The target was a DUF1318 domain-containing protein from Enterobacterales, with the sequence: MKIQLAVILVALSLFSGNGWALTLNEARTQGRVGETLNGYLVALQTDAETQALVSEINKARSASYQQLAESNNIPPDEVAKMAGQKLVARAKPGEYVQGINGKWLRK

Its binding site was a largely helical surface of mixed hydrophobic, polar and charged residues. The binder was a 117-residue nanobody with the starting sequence: QLQLVESGGGLVQAGGSMRLSCAASGSVKNYLMGWHRQAPGKQRELVALIDAGLRQYDDSVKGRFTISRDNTKNTVYLQMNSLKVEDTAVYYCARFEMDGGNVVLRWGQGTQVTVSS

Folding the sequences together gives this model.
Amino acid sequence: MKIQLAVILVALSLFSGNGWALTLNEARTQGRVGETLNGYLVALQTDAETQALVSEINKARSASYQQLAESNNIPPDEVAKMAGQKLVARAKPGEYVQGINGKWLRK
Amino acid sequence: QLQLVESGGGLVQAGGSMRLSCAASGSVKNYLMGWHRQAPGKQRELVALIDAGLRQYDDSVKGRFTISRDNTKNTVYLQMNSLKVEDTAVYYCARFEMDGGNVVLRWGQGTQVTVSS
Repeated sequence: MKIQLAVILVALSLFSGNGWALTLNEARTQGRVGETLNGYLVALQTDAETQALVSEINKARSASYQQLAESNNIPPDEVAKMAGQKLVARAKPGEYVQGINGKWLRK
Repeated sequence: QLQLVESGGGLVQAGGSMRLSCAASGSVKNYLMGWHRQAPGKQRELVALIDAGLRQYDDSVKGRFTISRDNTKNTVYLQMNSLKVEDTAVYYCARFEMDGGNVVLRWGQGTQVTVSS
């Protein structure tokens, strides 16, 4: 009885985190990334998984901003600023955003 | 379908003031709303943004222009003070929408602002 309980508890701890890929929402919640008013995500941790996520997301964002800028005949950096303001304004409590002075704020 | 109608433009002398209004046929609450302007021969450029109480301004208008909104009237305002000749442009109201990762801009028809020296 007691030996079986100890084996079960060890087995459960070994399966922690198994099979899960890092998502943007998880990275935000865990404080691994932050939003900027310029519309681009910044890695707040140096691990390869966080940096790869940020790179992938920013590449997709850059393409989307460029496409919208062309469709509306406005500079792409202004599209990015509009997106950044939306993302910063909608950040959930506990998520990180960058203020105008470049300082990080936790919502 | 959303309609945005700007009003309040016209002729004003440098140093003067003017207030623009943007009446929306739908909600302005919970949306990023903005004012943009386009001077002759130039691209349309961002002037001011408002969303959830957060306001941003282009550096060229900080301290002179104020964006605000009345959510009950679905109206966004731009108060323009200390106007300069370089503020002469067609001013457009915009609603910025994010729909499942896609970004969309909805534009009004624009209102002309002319600042004379």

All structures and outcomes described here were computed from predicted interfaces rather than measured. Residues are numbered sequentially along each chain, and every mutation belongs to the binder. Each mutant was built from and compared with the reference, the best design up to that point, beginning with the starting design.

## Mutant 1: D51Y

D51 in CDR2 formed a salt bridge with target K86 and rested against target A89. The D51Y variant was predicted to be a weaker binder than the reference. It could not be placed reliably on the target, perhaps because tyrosine lacks the negative charge that complemented the lysine.

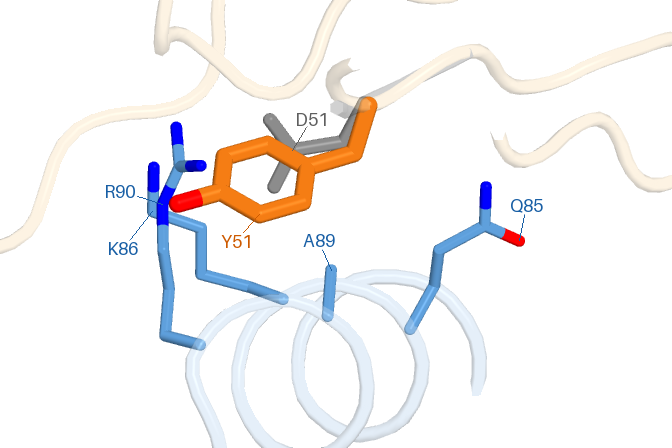
D51Y is shown with target Q85, K86, A89 and R90, with the old side chain gray, the new one orange and target residues blue. These views use one predicted model apiece and draw its polar contacts as dashes; the text goes by what most predictions agree on, which may be fewer bonds.

## Mutant 2: A52I

The neighbouring A52 made no consistent contact with the target. The A52I variant was modelled as a worse binder than the reference. Its position was uncertain, and the contacts did not explain the loss.

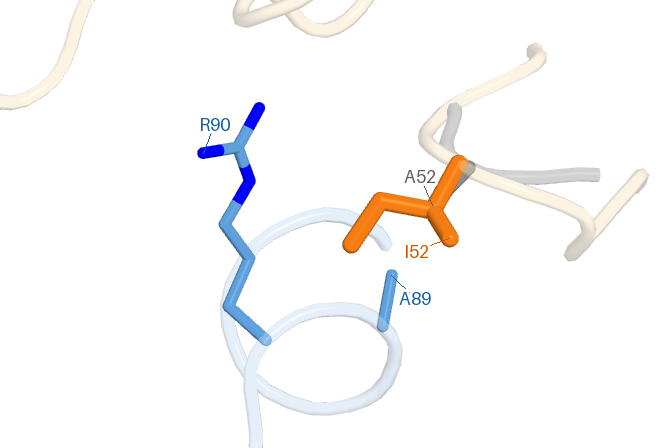
A52I is shown with target A89 and R90.

## Mutant 3: L32R and D51F

L32 in CDR1 lay against target M82, Q85 and K86, while binder D51 paired with that same lysine. Introducing L32R and D51F gave looser predicted binding. No dependable complex emerged, and adding a positive charge while removing a negative one near the lysine was a plausible cause.

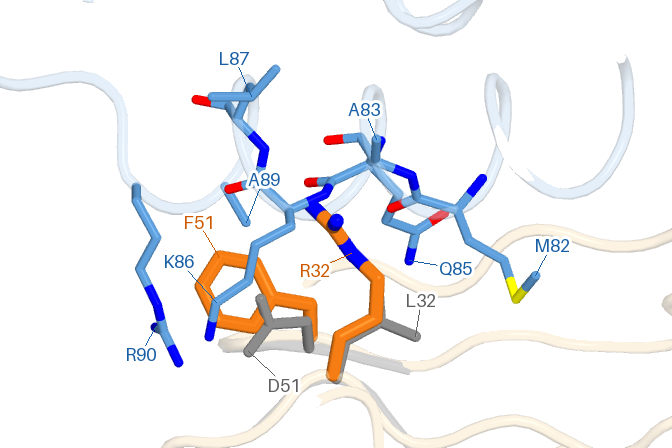
L32R and D51F are shown with target M82, Q85, K86 and A89.

## Mutant 4: F96M and L105Y

In CDR3, F96 contacted target M82, A83 and K86, and L105 contacted target L68, N72 and M82. With F96M and L105Y, binding was expected to decrease relative to the reference. The new contacts were unresolved, but either mutation may have disturbed the fit around target M82.

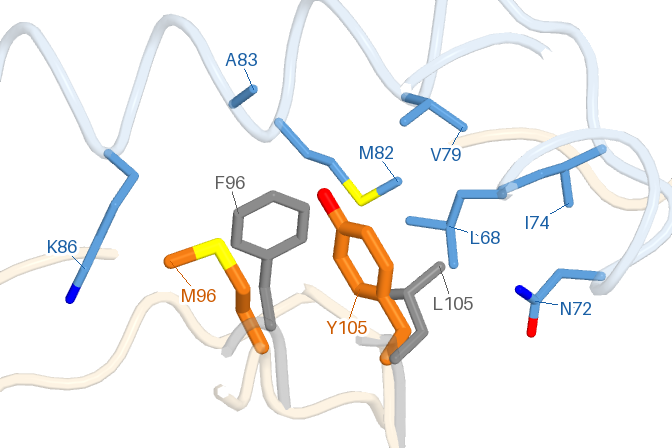
F96M and L105Y are shown with target L68, N72, M82 and A83.

## Mutant 5: L32Y

L32Y alone replaced the leucine that met target M82, Q85 and K86. This variant was computed to be a weaker binder than the reference. It had no reliable placement, possibly because the aromatic ring was too large for the space against the helix.

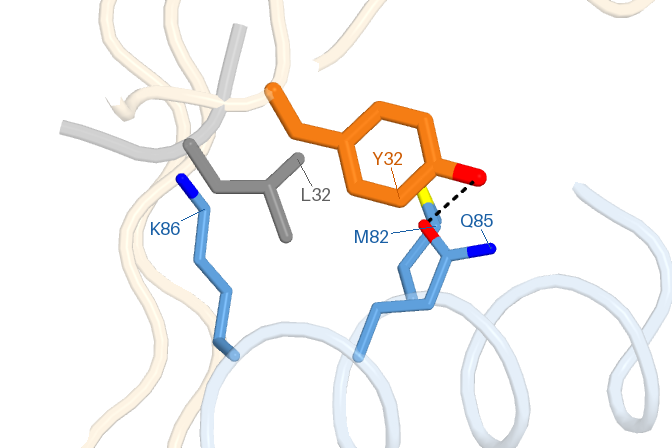
L32Y is shown with target M82, Q85 and K86.

## Mutant 6: N30V and L105Y

N30 in CDR1 made backbone hydrogen bonds to target K86 and R90, and L105 sat against target L68, N72 and M82. The N30V/L105Y variant was predicted to bind worse than the reference. Its geometry was unsettled. A second loss involving L105Y suggested crowding, although that mutation was never tested alone.

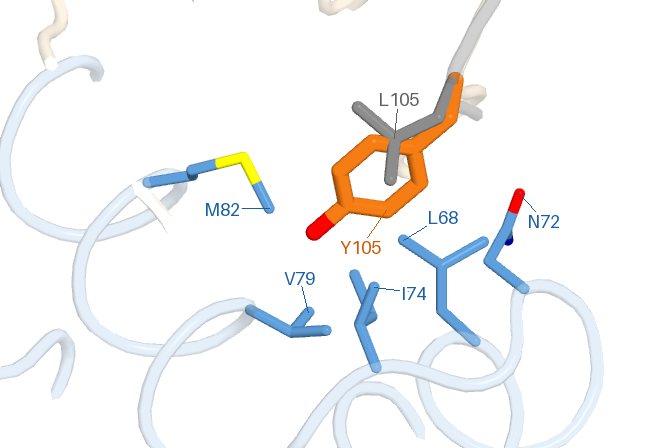
L105Y is shown with target L68, N72, I74 and M82.

## Mutant 7: Q56E and M98Q

Q56 in CDR2 touched target L37 and hydrogen-bonded to target Q85, while M98 in CDR3 lay against target K86. Introducing Q56E and M98Q loosened the modelled binding. No new contacts could be assigned, but both mutations increased polarity and may have made burial more costly.

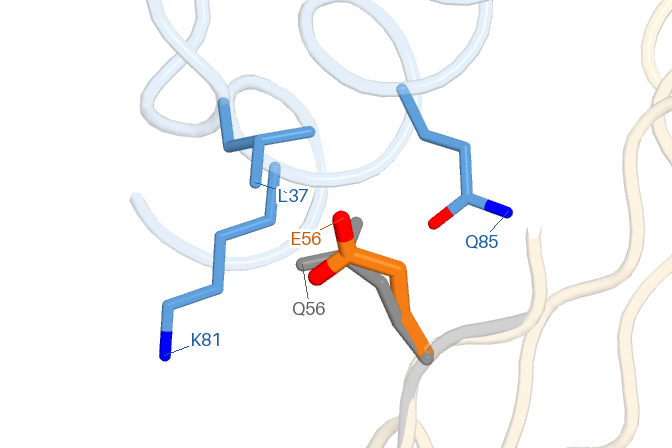
Q56E is shown with target L37, K81 and Q85.

## Mutant 8: L105I

L105I moved the branch point of the side chain facing target L68, N72 and M82. Binding was expected to increase relative to the reference, and the mutation was carried forward. Isoleucine met the same residues, so the contacts did not explain the gain, though its shape may have fitted better.

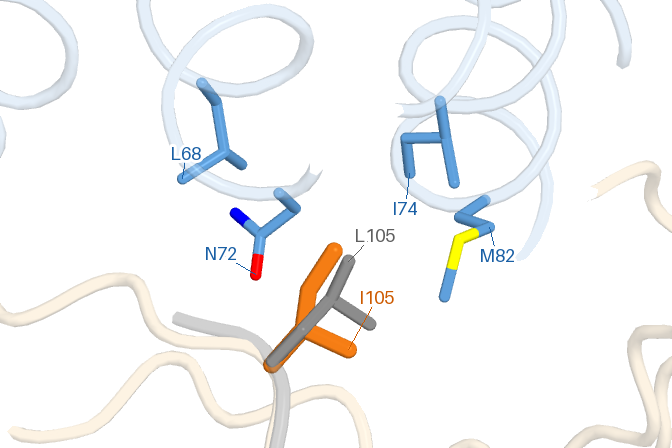
L105I is shown with target L68, N72, I74 and M82.

## Mutant 9: D51V and I105D

In the new reference, D51 retained its salt bridge to target K86, and I105 contacted target L68, N72 and M82. The D51V/I105D variant was predicted to be a far weaker binder. It could not be positioned with confidence, plausibly because it both removed a charge pair and put a carboxylate into a largely hydrophobic patch.

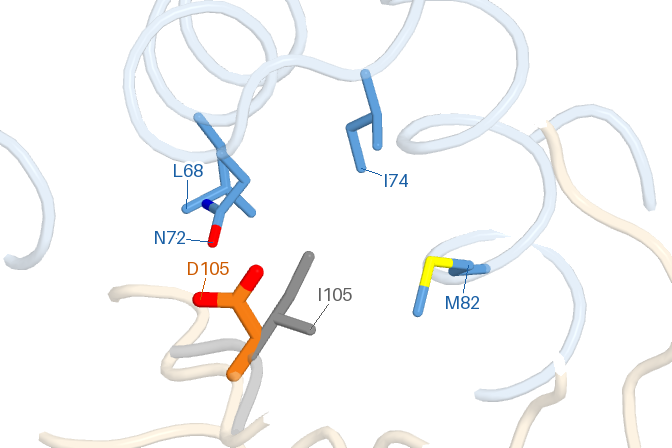
I105D is shown with target L68, N72, I74 and M82.

## Mutant 10: Q56E and F96A

Q56 engaged target L37 and Q85, and F96 covered target M82 and A83. The Q56E/F96A variant was modelled as a much worse binder than the reference. No clear binding mode emerged. Alanine may have left a cavity where the ring had been, but the added charge could also have contributed.

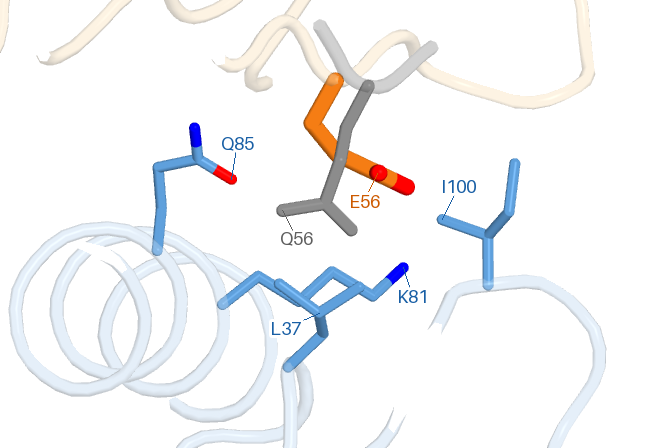
Q56E is shown with target L37, K81, Q85 and I100.

## Mutant 11: L49H and F96P

L49 in CDR2 lay against target M82 and Q85, and F96 against target M82 and A83. Introducing L49H and F96P gave far looser predicted binding. The complex was poorly defined. Both mutations probably reduced hydrophobic cover of the methionine, and proline may also have distorted the binder's backbone.

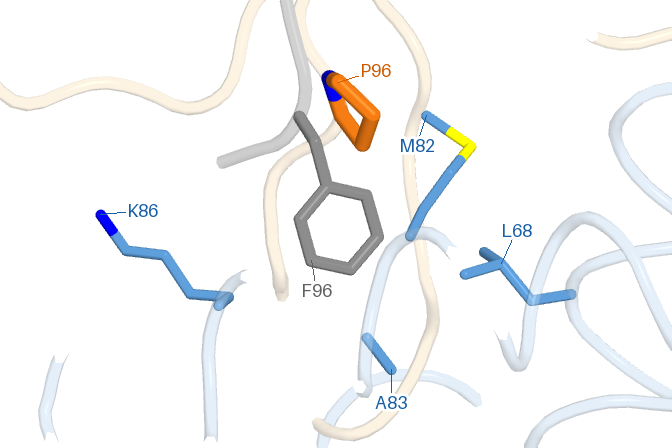
F96P is shown with target L68, M82, A83 and K86.

## Mutant 12: L49I and V103L

L49 contacted target M82 and Q85, whereas V103 in CDR3 only grazed target L5 and L68. With L49I and V103L, binding was expected to fall sharply relative to the reference. No trustworthy arrangement was obtained. Since both mutations preserved hydrophobicity, shape presumably mattered at one or both positions.

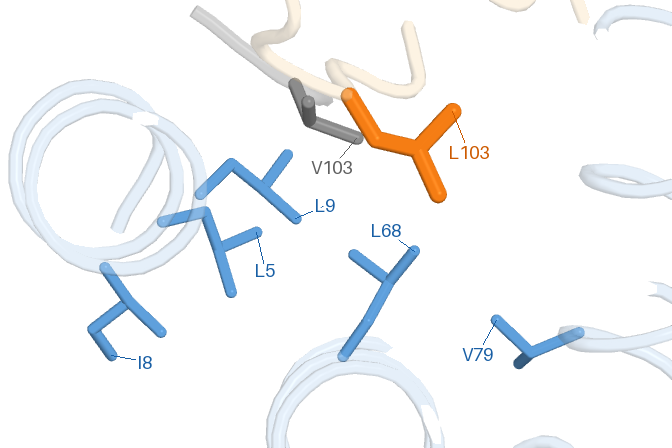
V103L is shown with target L5, I8, L9, L68 and V79.

## Mutant 13: F96A and G101S

F96 rested on target M82 and A83, while G101 in CDR3 made only marginal contact with target L5. The F96A/G101S variant was computed to be a far weaker binder than the reference. Its contacts were uncertain. Loss of the ring was a likely cause, although the serine's effect could not be separated from it.

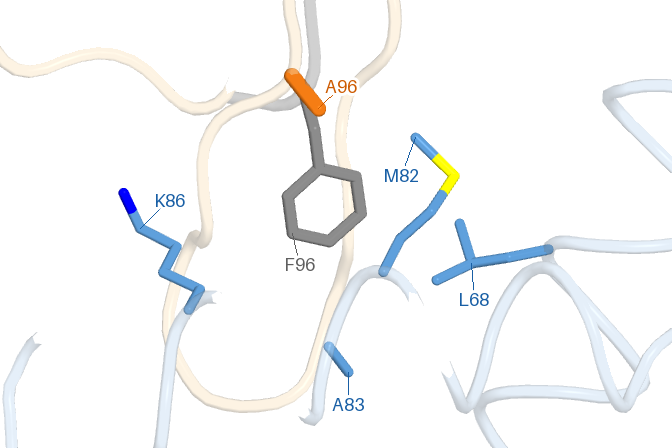
F96A is shown with target L68, M82, A83 and K86.

## Mutant 14: Q56E and N102R

Q56 touched target L37 and hydrogen-bonded to target Q85, whereas N102 in CDR3 scarcely reached target L5. The Q56E/N102R variant was predicted to bind much worse than the reference, and its placement was unreliable. Every mutant containing Q56E had lost ground, which suggested that glutamate was unsuitable, but each had carried a second mutation.

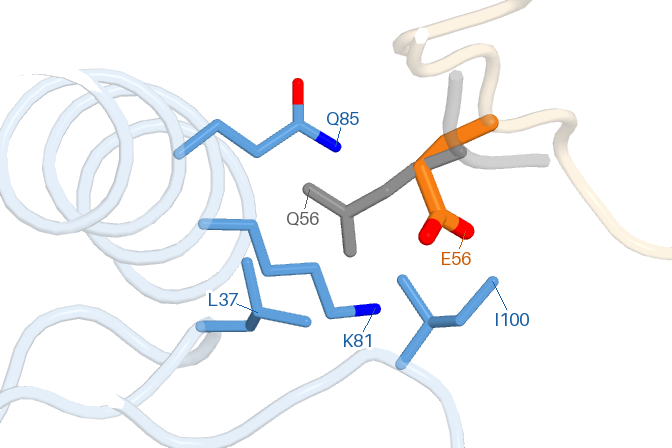
Q56E is shown with target L37, K81, Q85 and I100.

## Mutant 15: G101W

G101W replaced the glycine that brushed target L5. Introducing it gave much looser modelled binding. No convincing complex was found, and the slight original contact offered little explanation, though the loop may have been unable to accommodate a large, rigid indole.

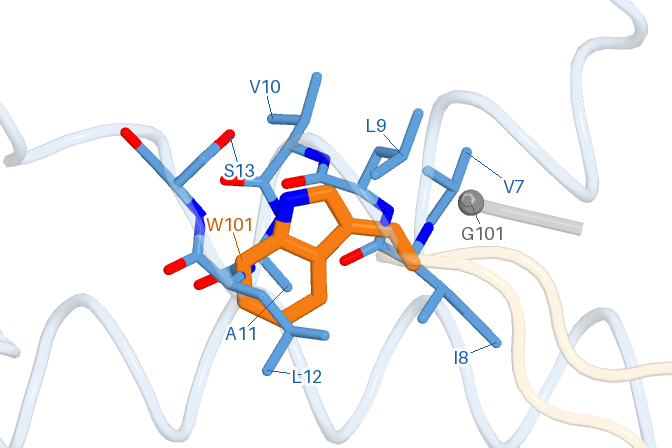
G101W is shown with target residues V7 to S13.

## Mutant 16: D51Y

D51Y again replaced the aspartate paired with target K86, now in the I105 background. Binding was expected to decrease greatly relative to the reference. The variant again lacked a dependable placement, supporting the inference that the salt bridge helped anchor the binder.

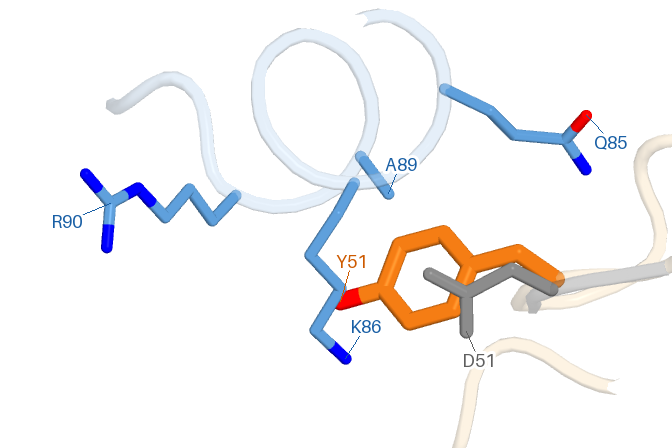
D51Y is shown with target Q85, K86, A89 and R90.

## Mutant 17: G101L and I105L

G101 lightly touched target L5, and I105 sat against target L68, N72 and M82. The G101L/I105L variant was predicted to be a far stronger binder and became the reference.

L101 packed against target A60 and R61 and made a backbone hydrogen bond to target S64, while the restored L105 kept the same partners. Elsewhere, binder Q43 gained contact with target N73 and I74, and binder M98 with target A83. Because this mutant differed from the starting design only by G101L, its advantage over that design belonged to L101. Leucine probably extended the interface along the helix in a way that neither glycine nor the bulkier tryptophan could.

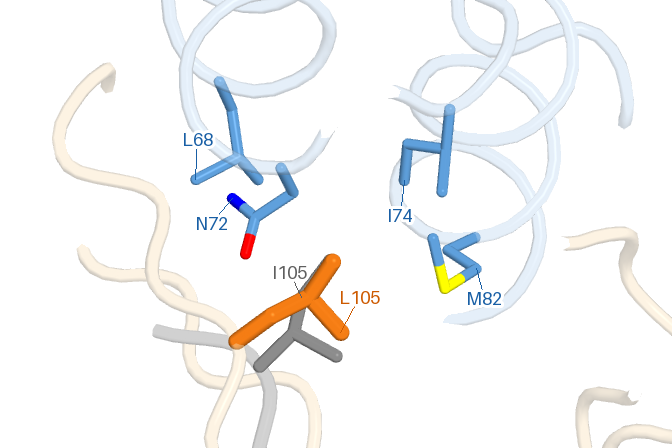
I105L is shown with target L68, N72, I74 and M82.

## Mutant 18: L32N and R55L

L32 lay against target M82 and Q85, and R55 in CDR2 only skimmed target Q85. The L32N/R55L variant was modelled as a better binder than the reference, and both mutations were carried forward.

N32 hydrogen-bonded to target Q85 and to the backbone of target M82, whereas L55 made only glancing contact with target Q85 and I100. Binder L46 gained packing against target K81, and binder D51 against target Q85 and K86, although binder M98 lost its contact with that lysine. A compact amide may have suited the polar groups of the helix, but neither mutation was tested alone.

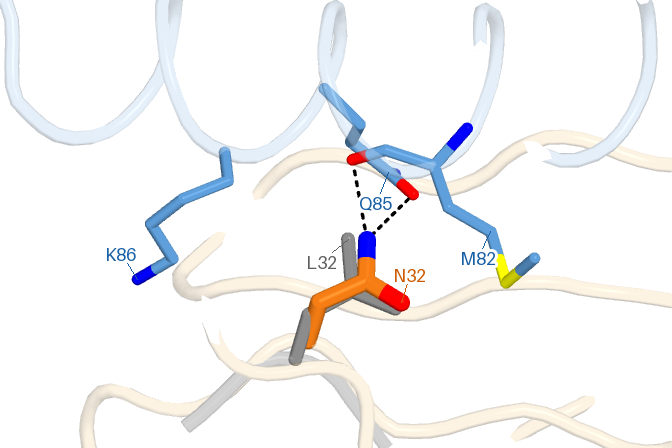
L32N is shown with target M82, Q85 and K86.

## Mutant 19: N32R and F96A

N32 made hydrogen bonds to target M82 and Q85, and F96 now contacted target L68, M82 and A83. Introducing N32R and F96A gave far looser predicted binding, so the reference was retained. The new contacts could not be established, but a long cation near target K86 and the missing aromatic ring were both plausible causes.

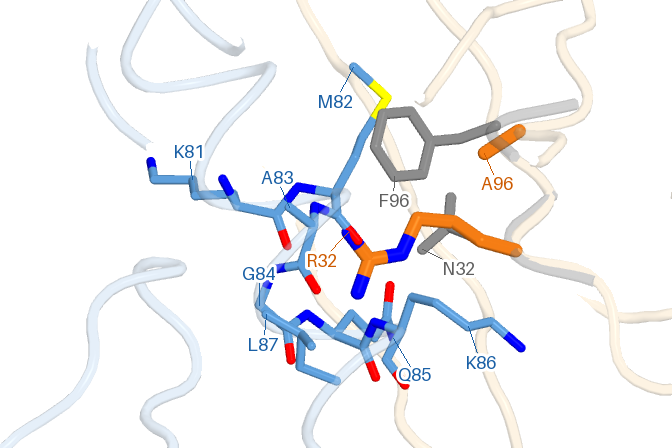
N32R and F96A are shown with target M82, A83, Q85 and K86.

## The preferred interface

The best design overall was mutant 18, which carried L32N, R55L and G101L and was predicted to bind far better than the starting design, with a confidently modelled interface. Its sequence was: QLQLVESGGGLVQAGGSMRLSCAASGSVKNYNMGWHRQAPGKQRELVALIDAGLLQYDDSVKGRFTISRDNTKNTVYLQMNSLKVEDTAVYYCARFEMDGLNVVLRWGQGTQVTVSS

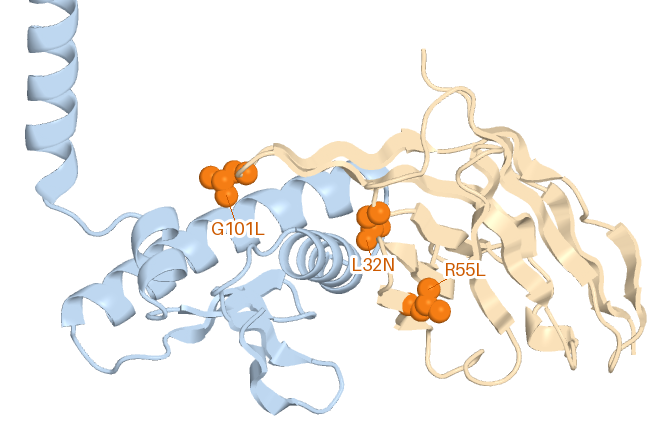
The final complex is shown with the target pale blue, the binder pale orange and the side chains that differ from the start as orange spheres.

The predictions favoured hydrophobic cover of target M82 and its surroundings by binder L49, F96 and L105, with isoleucine also suitable at position 105. Beside this core they favoured an aspartate at 51 to pair with target K86, and a leucine at 101 to reach target A60 and R61. The best design also had a small hydrogen-bonding amide at 32, introduced together with leucine at 55, and a neutral glutamine at 56. Its unvaried framework residues Q43, R44, L46 and W107 held the target stretch from N72 to K81.

The predictions disfavoured tyrosine at binder positions 32 and 51, isoleucine at 52 and tryptophan at 101. Paired mutations argued less directly against replacing L49 or F96, placing arginine at 32 or glutamate at 56, and putting tyrosine or aspartate at 105. Overall, they favoured closely fitting nonpolar side chains across the helices, with polar partners for target Q85 and K86.